A Tyrosine at the Edge of a Metal-Transporter Domain

A tyrosine side chain stands out on the face of this target where the binder sits. Around it are small and greasy residues, several acids, and a loop carrying a pair of cysteines. The target is a heavy metal transporter from Salarchaeum, possibly a single domain of it. Cysteine pairs of this kind commonly hold metal ions in such proteins.

Target sequence: MPTTLSVSDLTCDGCEEIVHDALADVSGVESVDISREENEAVVEGDADHDRLLRAVDYAGYEGDIQE

The binder is an 88-residue miniprotein built from helices, and it is the first parent sequence.

Starting binder sequence: SNNLSPADERIKRKQKRLIDEFERRSERIVEKIKQKPPEAVQYGITLQKQLDHLRRVLASNDVERMIIAVEAARKAQDRIARRVDEAQ

A model of the two together, with the target as the first chain:
Amino acid sequence: MPTTLSVSDLTCDGCEEIVHDALADVSGVESVDISREENEAVVEGDADHDRLLRAVDYAGYEGDIQE
Amino acid sequence: SNNLSPADERIKRKQKRLIDEFERRSERIVEKIKQKPPEAVQYGITLQKQLDHLRRVLASNDVERMIIAVEAARKAQDRIARRVDEAQ
């Protein structure tokens, strides 16, 4: 099942690209779909949730795992 | 590309100054990263990607896009600066 993260302040295309690439580089991630409108990232694969959150942190954003 | 009004040209010049300032501050943050645990290098990678994007947007002459991108990059840079300072 995919993992959905909320990611705050996705206000520009560069923001999407940066968060997308940060999440895509995490081990176990197969794909990432960013929605600026929803402030969400949908992550396919079996990546560790703490590593996903750290990737968002390193990108300069704030993330949280949604149920 | 040559369709910038005088008002838009003034906006672009201001955004260019802000991007140049972003670059200088990013360099100072990167110097601090050198004294932090190895994983902090990821912050520096982000700062470079932000700068690359800002330079592309500046070249596009889309001044609304410039304002939004610069504002977003500066907020992310502020967060990164604090996280680098706190890294152990």

The tyrosine is the target's Tyr58. The binder's second helix runs past it, with Gln42, Tyr43 and Thr46 all in contact. The third helix supplies Arg79 and Arg83, which meet the target's Asp9 and Asp57, while Ile68 rests against Thr11 and Cys12. Every structure here is computed, and the effect of each mutation is inferred from how a structure prediction model rates the interface, not from any measurement.

Each mutant below is built on the parent sequence of that moment, and replaces it only if predicted to be better. Before reading each outcome, try to guess it.

1. The first mutant carries Arg83Lys, in the binder's third helix. Arg83 forms a salt bridge with the target's Asp57 and hydrogen-bonds to the backbone of Asp57 and Tyr61. The Arg83Lys variant's predicted binding to the target falls far below that of the parent sequence, which stays in place. The binder shifts, and Lys83 now pairs with the target's Glu17 instead. The binder's Arg56 loses its own salt bridge to Glu17, and Ile68 loses Cys12. Probably lysine, with its single charged amine, cannot replace arginine's several simultaneous polar contacts.

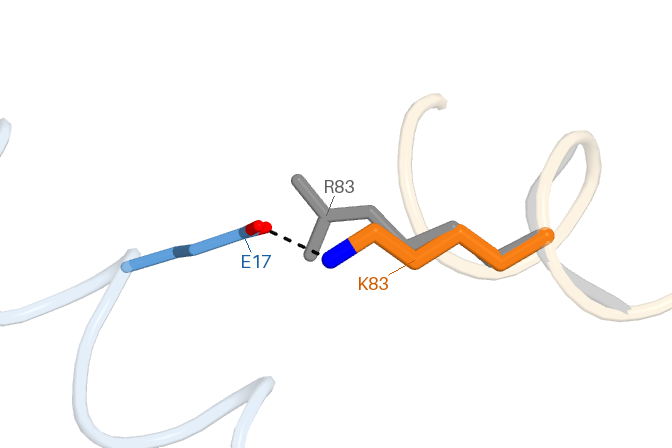
Arg83Lys in the binder, with the old side chain in gray, the new one in orange and the target's Glu17 in blue. Throughout, dashed lines are the polar contacts of just the one model drawn; some don't hold up in repeat predictions, and the text doesn't count them.

2. This mutant combines Tyr43Arg, in the second helix, with Ala72Lys, in the third. Tyr43 hydrogen-bonds to the target's Asp57 and lies against Tyr58; Ala72 only grazes Thr11, Cys12 and Cys15. The binder bearing both mutations is predicted to engage the target far less tightly than the parent sequence, which is kept. The model settles on no reliable placement, so there are no new contacts to read. Losing an aromatic ring at 43 or adding a long charged chain at 72 could each be to blame, and this mutant cannot separate them.

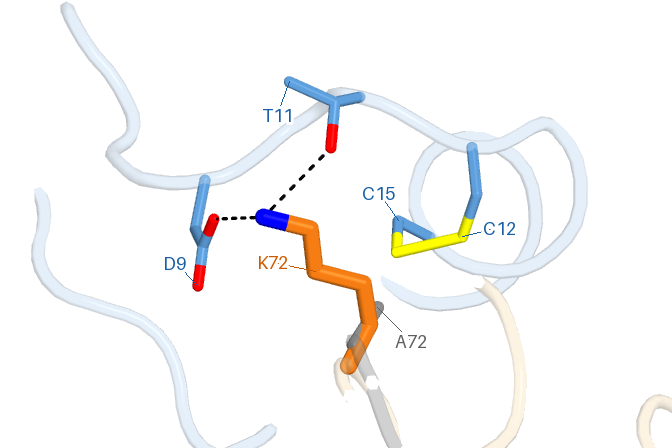
Ala72Lys in the binder, near the target's Asp9, Thr11, Cys12 and Cys15.

3. Here Tyr43Ile stands alone. As before, the parent's Tyr43 touches the target's Tyr58 and hydrogen-bonds to Asp57. In the model, Tyr43Ile renders the binder much less sticky toward the target, and the parent sequence remains. Ile43 still touches Tyr58, but the bond to Asp57 is gone, as is Thr46's hydrogen bond to the backbone of Tyr58. The binder's Arg79 gains a salt bridge to Glu62, and Ile80 gains contact with Ala59, without rescuing the prediction. Isoleucine is greasy but has neither ring nor hydroxyl, which likely matters beside Tyr58 and Asp57.

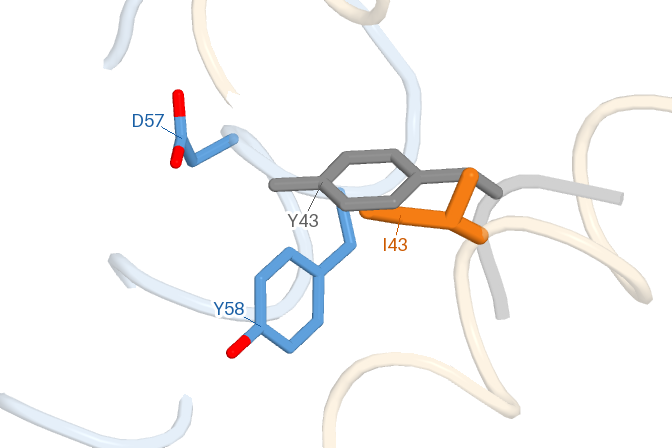
Tyr43Ile in the binder, beside the target's Asp57 and Tyr58.

4. The next mutation is Glu39Ser, near the start of the contact stretch on the second helix. Glu39 does no more than brush the target's Tyr58. The Glu39Ser variant's predicted binding to the target is far weaker than the parent sequence's, so the parent holds. Ser39 brushes Tyr58 just as lightly. Elsewhere, the binder's Arg56 loses its salt bridge to Glu17 and Ile68 loses Cys12. The contacts at position 39 itself do not explain so large a drop.

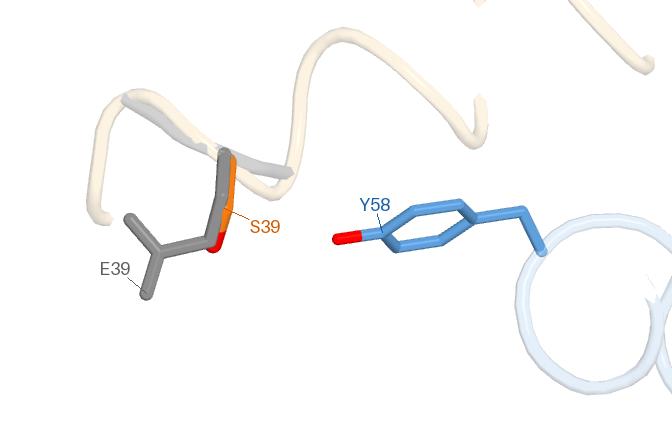
Glu39Ser in the binder, near the target's Tyr58.

5. Two third-helix arginines change together: Arg79Trp and Arg83His. Arg79 forms a salt bridge with the target's Asp9 and a hydrogen bond to the backbone of Gly60; Arg83 holds Asp57 and the backbone of Asp57 and Tyr61. The binder bearing both mutations is expected to engage the target far less tightly than the parent sequence, which carries on. The predicted complex is too uncertain to read contacts from. A plausible reason is lost positive charge opposite the target's acids, since tryptophan is neutral and histidine mostly so. The pair leaves their shares unresolved.

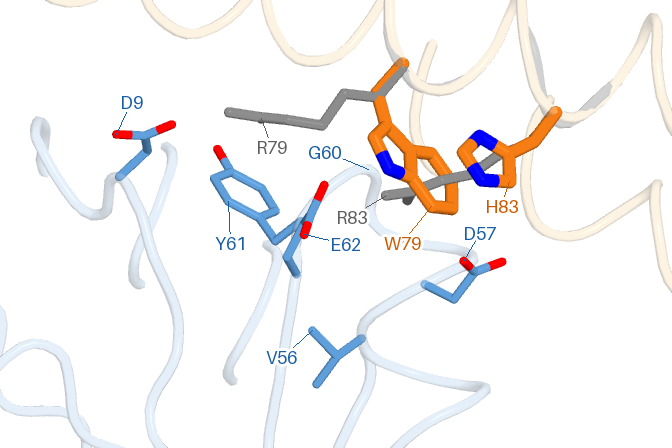
Arg79Trp and Arg83His in the binder, with the target's Asp9, Val56, Asp57, Gly60, Tyr61 and Glu62.

6. This mutant pairs Arg56Lys, on the second helix, with Ile80Leu, on the third. Arg56 forms a salt bridge with the target's Glu17, and Ile80 rests against Gly60. In the model, the two mutations together render the binder much less sticky toward the target; the parent sequence is unchanged. No dependable pose emerges. Both swaps are conservative, one keeping charge and the other greasiness, so the known contacts do not explain the size of the fall or which mutation drives it.

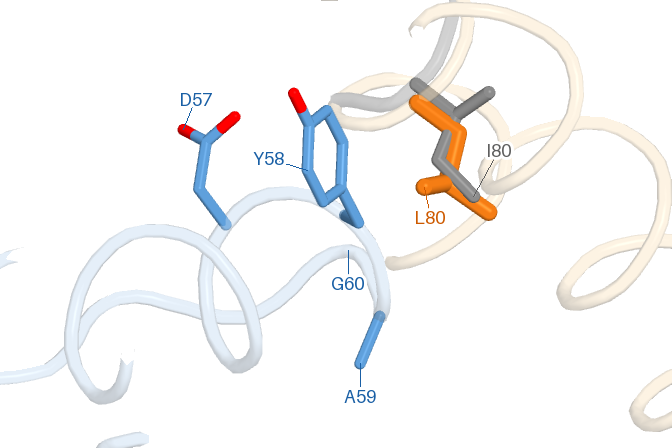
Ile80Leu in the binder, near the target's Asp57, Tyr58, Ala59 and Gly60.

7. Gln42Tyr changes a second-helix residue that lies against the target's Tyr58. The Gln42Tyr variant is predicted to outperform the parent sequence in binding, and it becomes the new parent. Tyr42 still contacts Tyr58, now as one aromatic residue against another. The salt bridge between the binder's Arg56 and the target's Glu17 disappears, evidently at no net cost. The likely gain is that a tyrosine ring offers Tyr58 a larger, better matched surface than glutamine's polar chain.

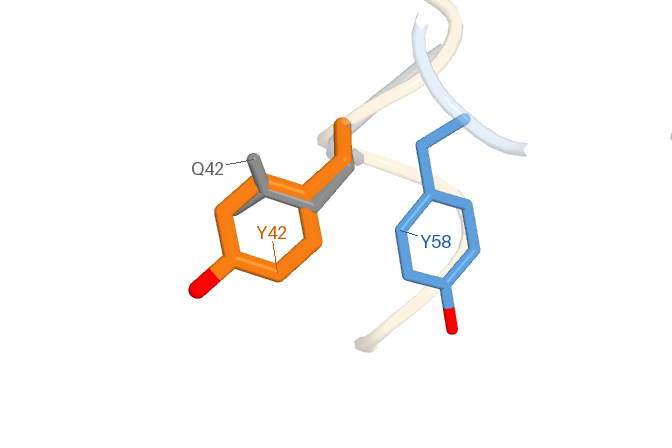
Gln42Tyr in the binder, against the target's Tyr58.

8. Gln50His and Arg65Ile arrive together. Gln50, on the second helix, touches the target's Ile18; Arg65, on the third, forms a salt bridge with Asp13. The binder bearing both mutations is predicted to engage the target more tightly than the parent sequence, and the pair is carried forward. His50 reaches Ile18 and Tyr61 and hydrogen-bonds to the backbone of Ala59, whereas Ile65 has no lasting contact. The binder's Thr46 now touches Tyr58 and Ile80 touches Ala59, while Lys49 leaves Ile18. Histidine's ring can offer both flat contact and polarity, but the pair does not prove that position 50 earns the gain.

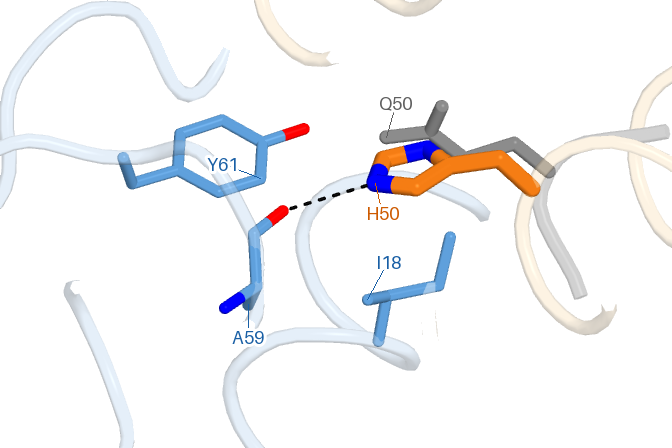
Gln50His in the binder, near the target's Ile18, Ala59 and Tyr61.

9. Ile65Gln revisits the third-helix position just altered, where Ile65 makes no lasting contact with the target. In the model, Ile65Gln renders the binder less sticky toward the target, and the parent sequence stays. Gln65 also touches nothing steadily. Elsewhere, the binder's His50 loses its hydrogen bond to the backbone of Ala59 and Ile80 loses Ala59, while Lys49 regains Ile18 and His53 bonds to the backbone of Gly14. With no contact of its own at position 65, the cause remains unclear.

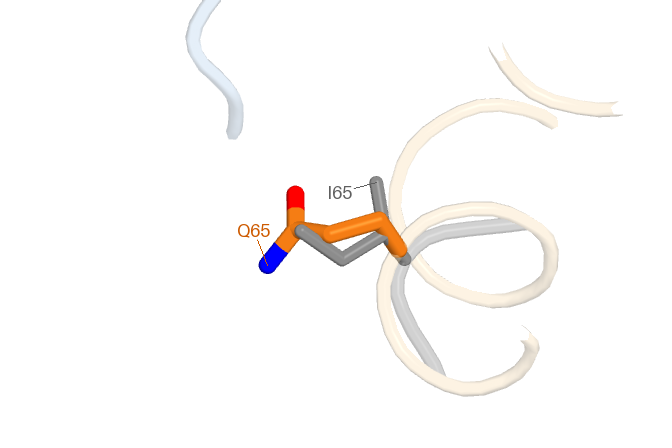
Ile65Gln in the binder, with no target residue close enough to be drawn.

10. The mutations are Tyr43Met, on the second helix, and Ala76Phe, on the third. Tyr43 hydrogen-bonds to the target's Asp57 and lies against Tyr58; Ala76 sits against Gly60. The double variant's predicted binding to the target falls far short of the parent sequence's, so nothing is carried forward. The model gives no trustworthy arrangement. Methionine lacks tyrosine's ring, and phenylalanine may be too bulky where alanine meets glycine, but the two effects cannot be told apart.

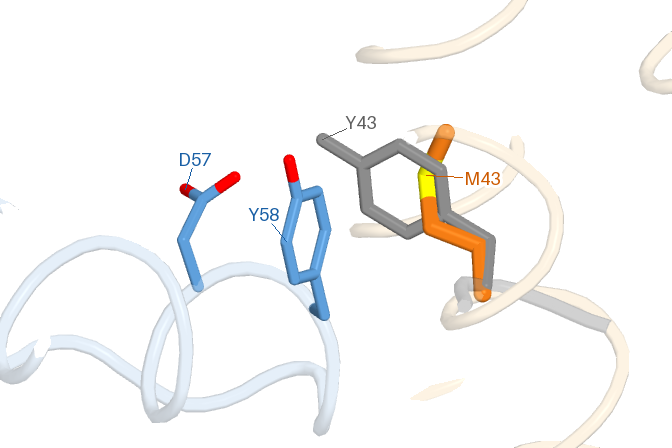
Tyr43Met in the binder, beside the target's Asp57 and Tyr58.

11. This mutant joins Tyr42Thr to Arg83Lys. Tyr42 contacts the target's Tyr58; Arg83 forms its salt bridge with Asp57 and hydrogen bonds to the backbone of Asp57 and Tyr61. The binder bearing both is predicted to engage the target far less tightly than the parent sequence, which is retained. Thr42 still touches Tyr58, and Lys83 keeps the salt bridge but not the backbone bonds. The binder's Lys49 gains Ile18 and Arg79 gains Tyr61, while Ile80 loses Ala59. Charge alone seems insufficient at 83, though the smaller, ringless Thr42 may share the blame.

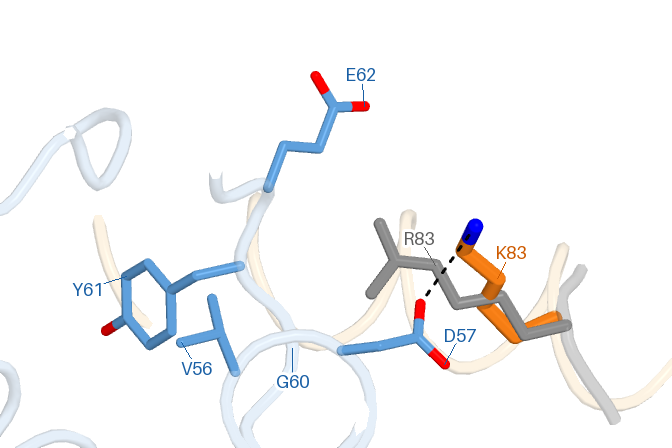
Arg83Lys in the binder, with the target's Val56, Asp57, Gly60, Tyr61 and Glu62.

12. Arg56Asn and Arg79Asp are tried together. In this parent, Arg56 merely grazes the target's Glu17, while Arg79 forms salt bridges with Asp9 and Glu62 and hydrogen-bonds to the backbone of Gly60. In the model, the pair renders the binder much less sticky toward the target, and the parent sequence stands. The pose is too doubtful to interpret. Asp79 would set a negative charge facing the target's acids, so repulsion is a likely contributor, though Arg56Asn is not cleared.

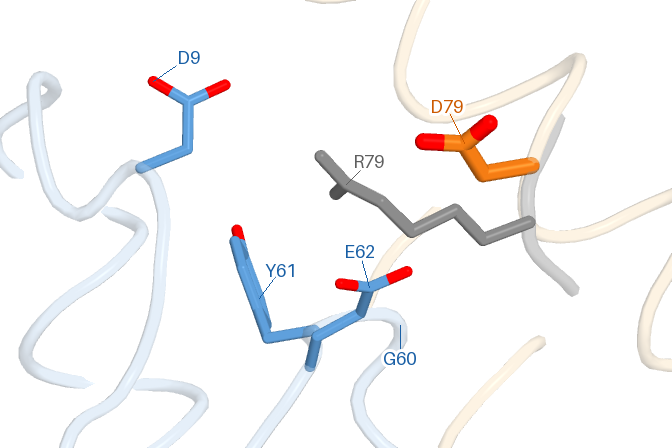
Arg79Asp in the binder, near the target's Asp9, Gly60, Tyr61 and Glu62.

13. Thr46Phe sits mid-interface on the second helix. Thr46 touches the target's Tyr58 and Ala59 and hydrogen-bonds to the backbone of Tyr58. The Thr46Phe variant is predicted to bind the target better than the parent sequence does, and it becomes the new parent. Phe46 gives up the hydrogen bond but touches Ile18, Ala22, Tyr58 and Ala59. The broader greasy contact probably outweighs the lost polar one.

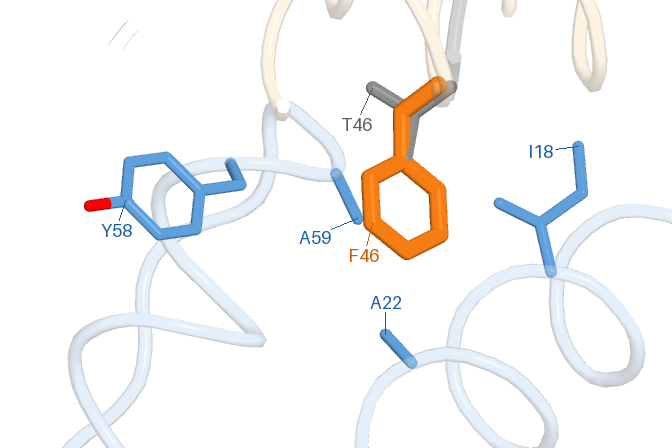
Thr46Phe in the binder, among the target's Ile18, Ala22, Tyr58 and Ala59.

14. Arg82Tyr alters a third-helix residue with no steady contact to the target. The binder bearing Arg82Tyr is predicted to engage the target about as tightly as the parent sequence, which is kept. Tyr82 makes no steady contact either, so a neutral result fits a position at the margin of the interface.

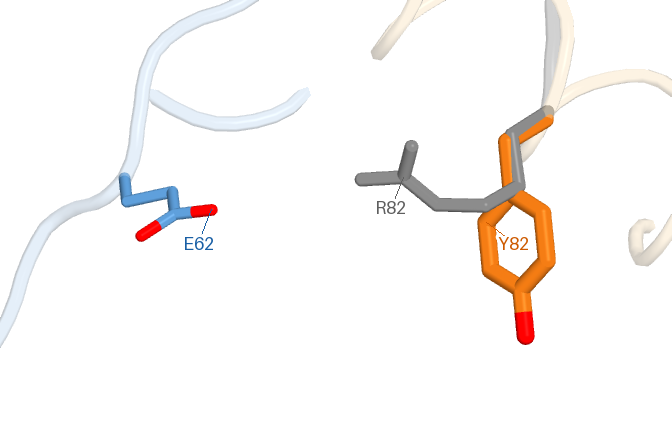
Arg82Tyr in the binder, with the target's Glu62 nearby.

15. Arg56His replaces a second-helix residue that only skims the target's Glu17. In the model, Arg56His renders the binder neither noticeably more nor less sticky toward the target, and the parent sequence remains. His56 has no lasting contact. With so little contact to lose, little change is unsurprising.

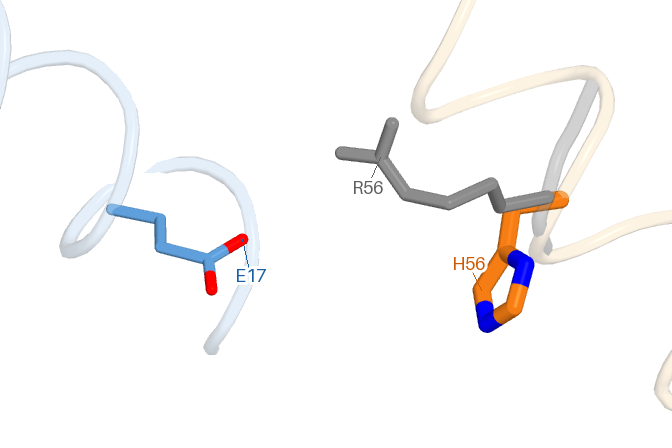
Arg56His in the binder, near the target's Glu17.

16. His50Phe tests the second-helix residue that touches the target's Ile18 and Tyr61 and hydrogen-bonds to the backbone of Ala59. The His50Phe variant's predicted binding to the target roughly matches the parent sequence's, so the parent is kept. Phe50 loses the hydrogen bond but touches Cys15, Ile18 and Tyr61, and the binder's Lys49 gains Ile18 and a salt bridge to Asp21. Added greasy contact may offset the lost polar one.

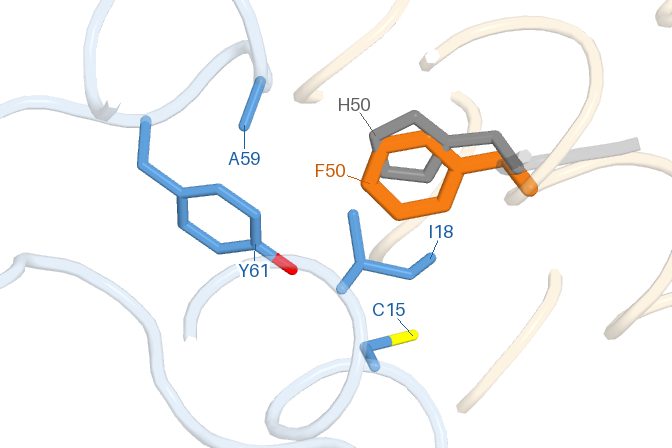
His50Phe in the binder, near the target's Cys15, Ile18, Ala59 and Tyr61.

The overall best is therefore the parent established by Thr46Phe. It carries Gln42Tyr, Thr46Phe, Gln50His and Arg65Ile, and is predicted to bind far better than the starting binder.

Final binder sequence: SNNLSPADERIKRKQKRLIDEFERRSERIVEKIKQKPPEAVYYGIFLQKHLDHLRRVLASNDVEIMIIAVEAARKAQDRIARRVDEAQ

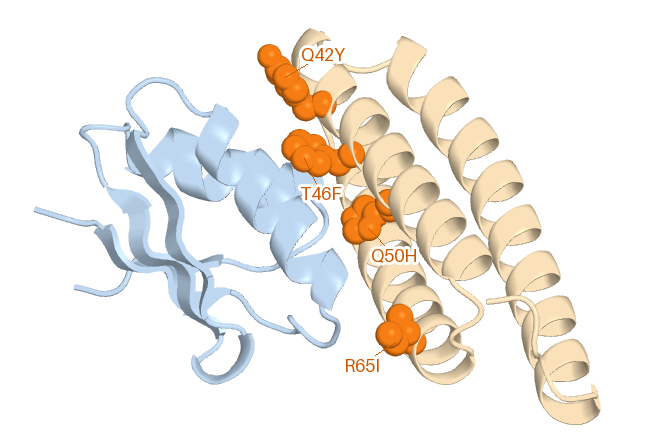
The whole final complex, target in pale blue and binder in pale orange, with the side chains that differ from the start as orange spheres.

What this target wants from a binder

The predictions favor a second helix that lays rings and greasy surface over the target's Tyr58 and its neighbors. Position 42 does better with tyrosine than glutamine. Position 43 favors tyrosine: isoleucine alone is predicted to be much worse, and arginine and methionine appear only in failing pairs. Its bond to Asp57 is absent from the final contacts, so the ring may matter more than that bond. Position 46 favors phenylalanine, which spans Ile18, Ala22, Tyr58 and Ala59. At 50, histidine and phenylalanine look interchangeable, so a ring suits the site with or without a hydrogen bond.

The third helix needs positive charge against the target's acids. Arginine at 83 is the clearest case, because lysine alone is predicted to be much worse even though it keeps the charge. Arginine at 79, facing Asp9 and Glu62, also looks valuable, but its replacements were only tried alongside other mutations. The same doubt covers keeping alanine at 76, against Gly60, and isoleucine at 80, beside Ala59 and Gly60.

Some positions teach caution. Glutamate at 39 is best left alone, although its faint contact does not say why. Isoleucine is favored over glutamine at 65, again without a visible reason. Positions 56 and 82 tolerate the single changes tried in the later parent, so they offer freedom but little expected gain. Above all, the predictions advise against removing the ring at 43, swapping arginine for lysine at 83, or, more tentatively, placing negative charge opposite the target's acids.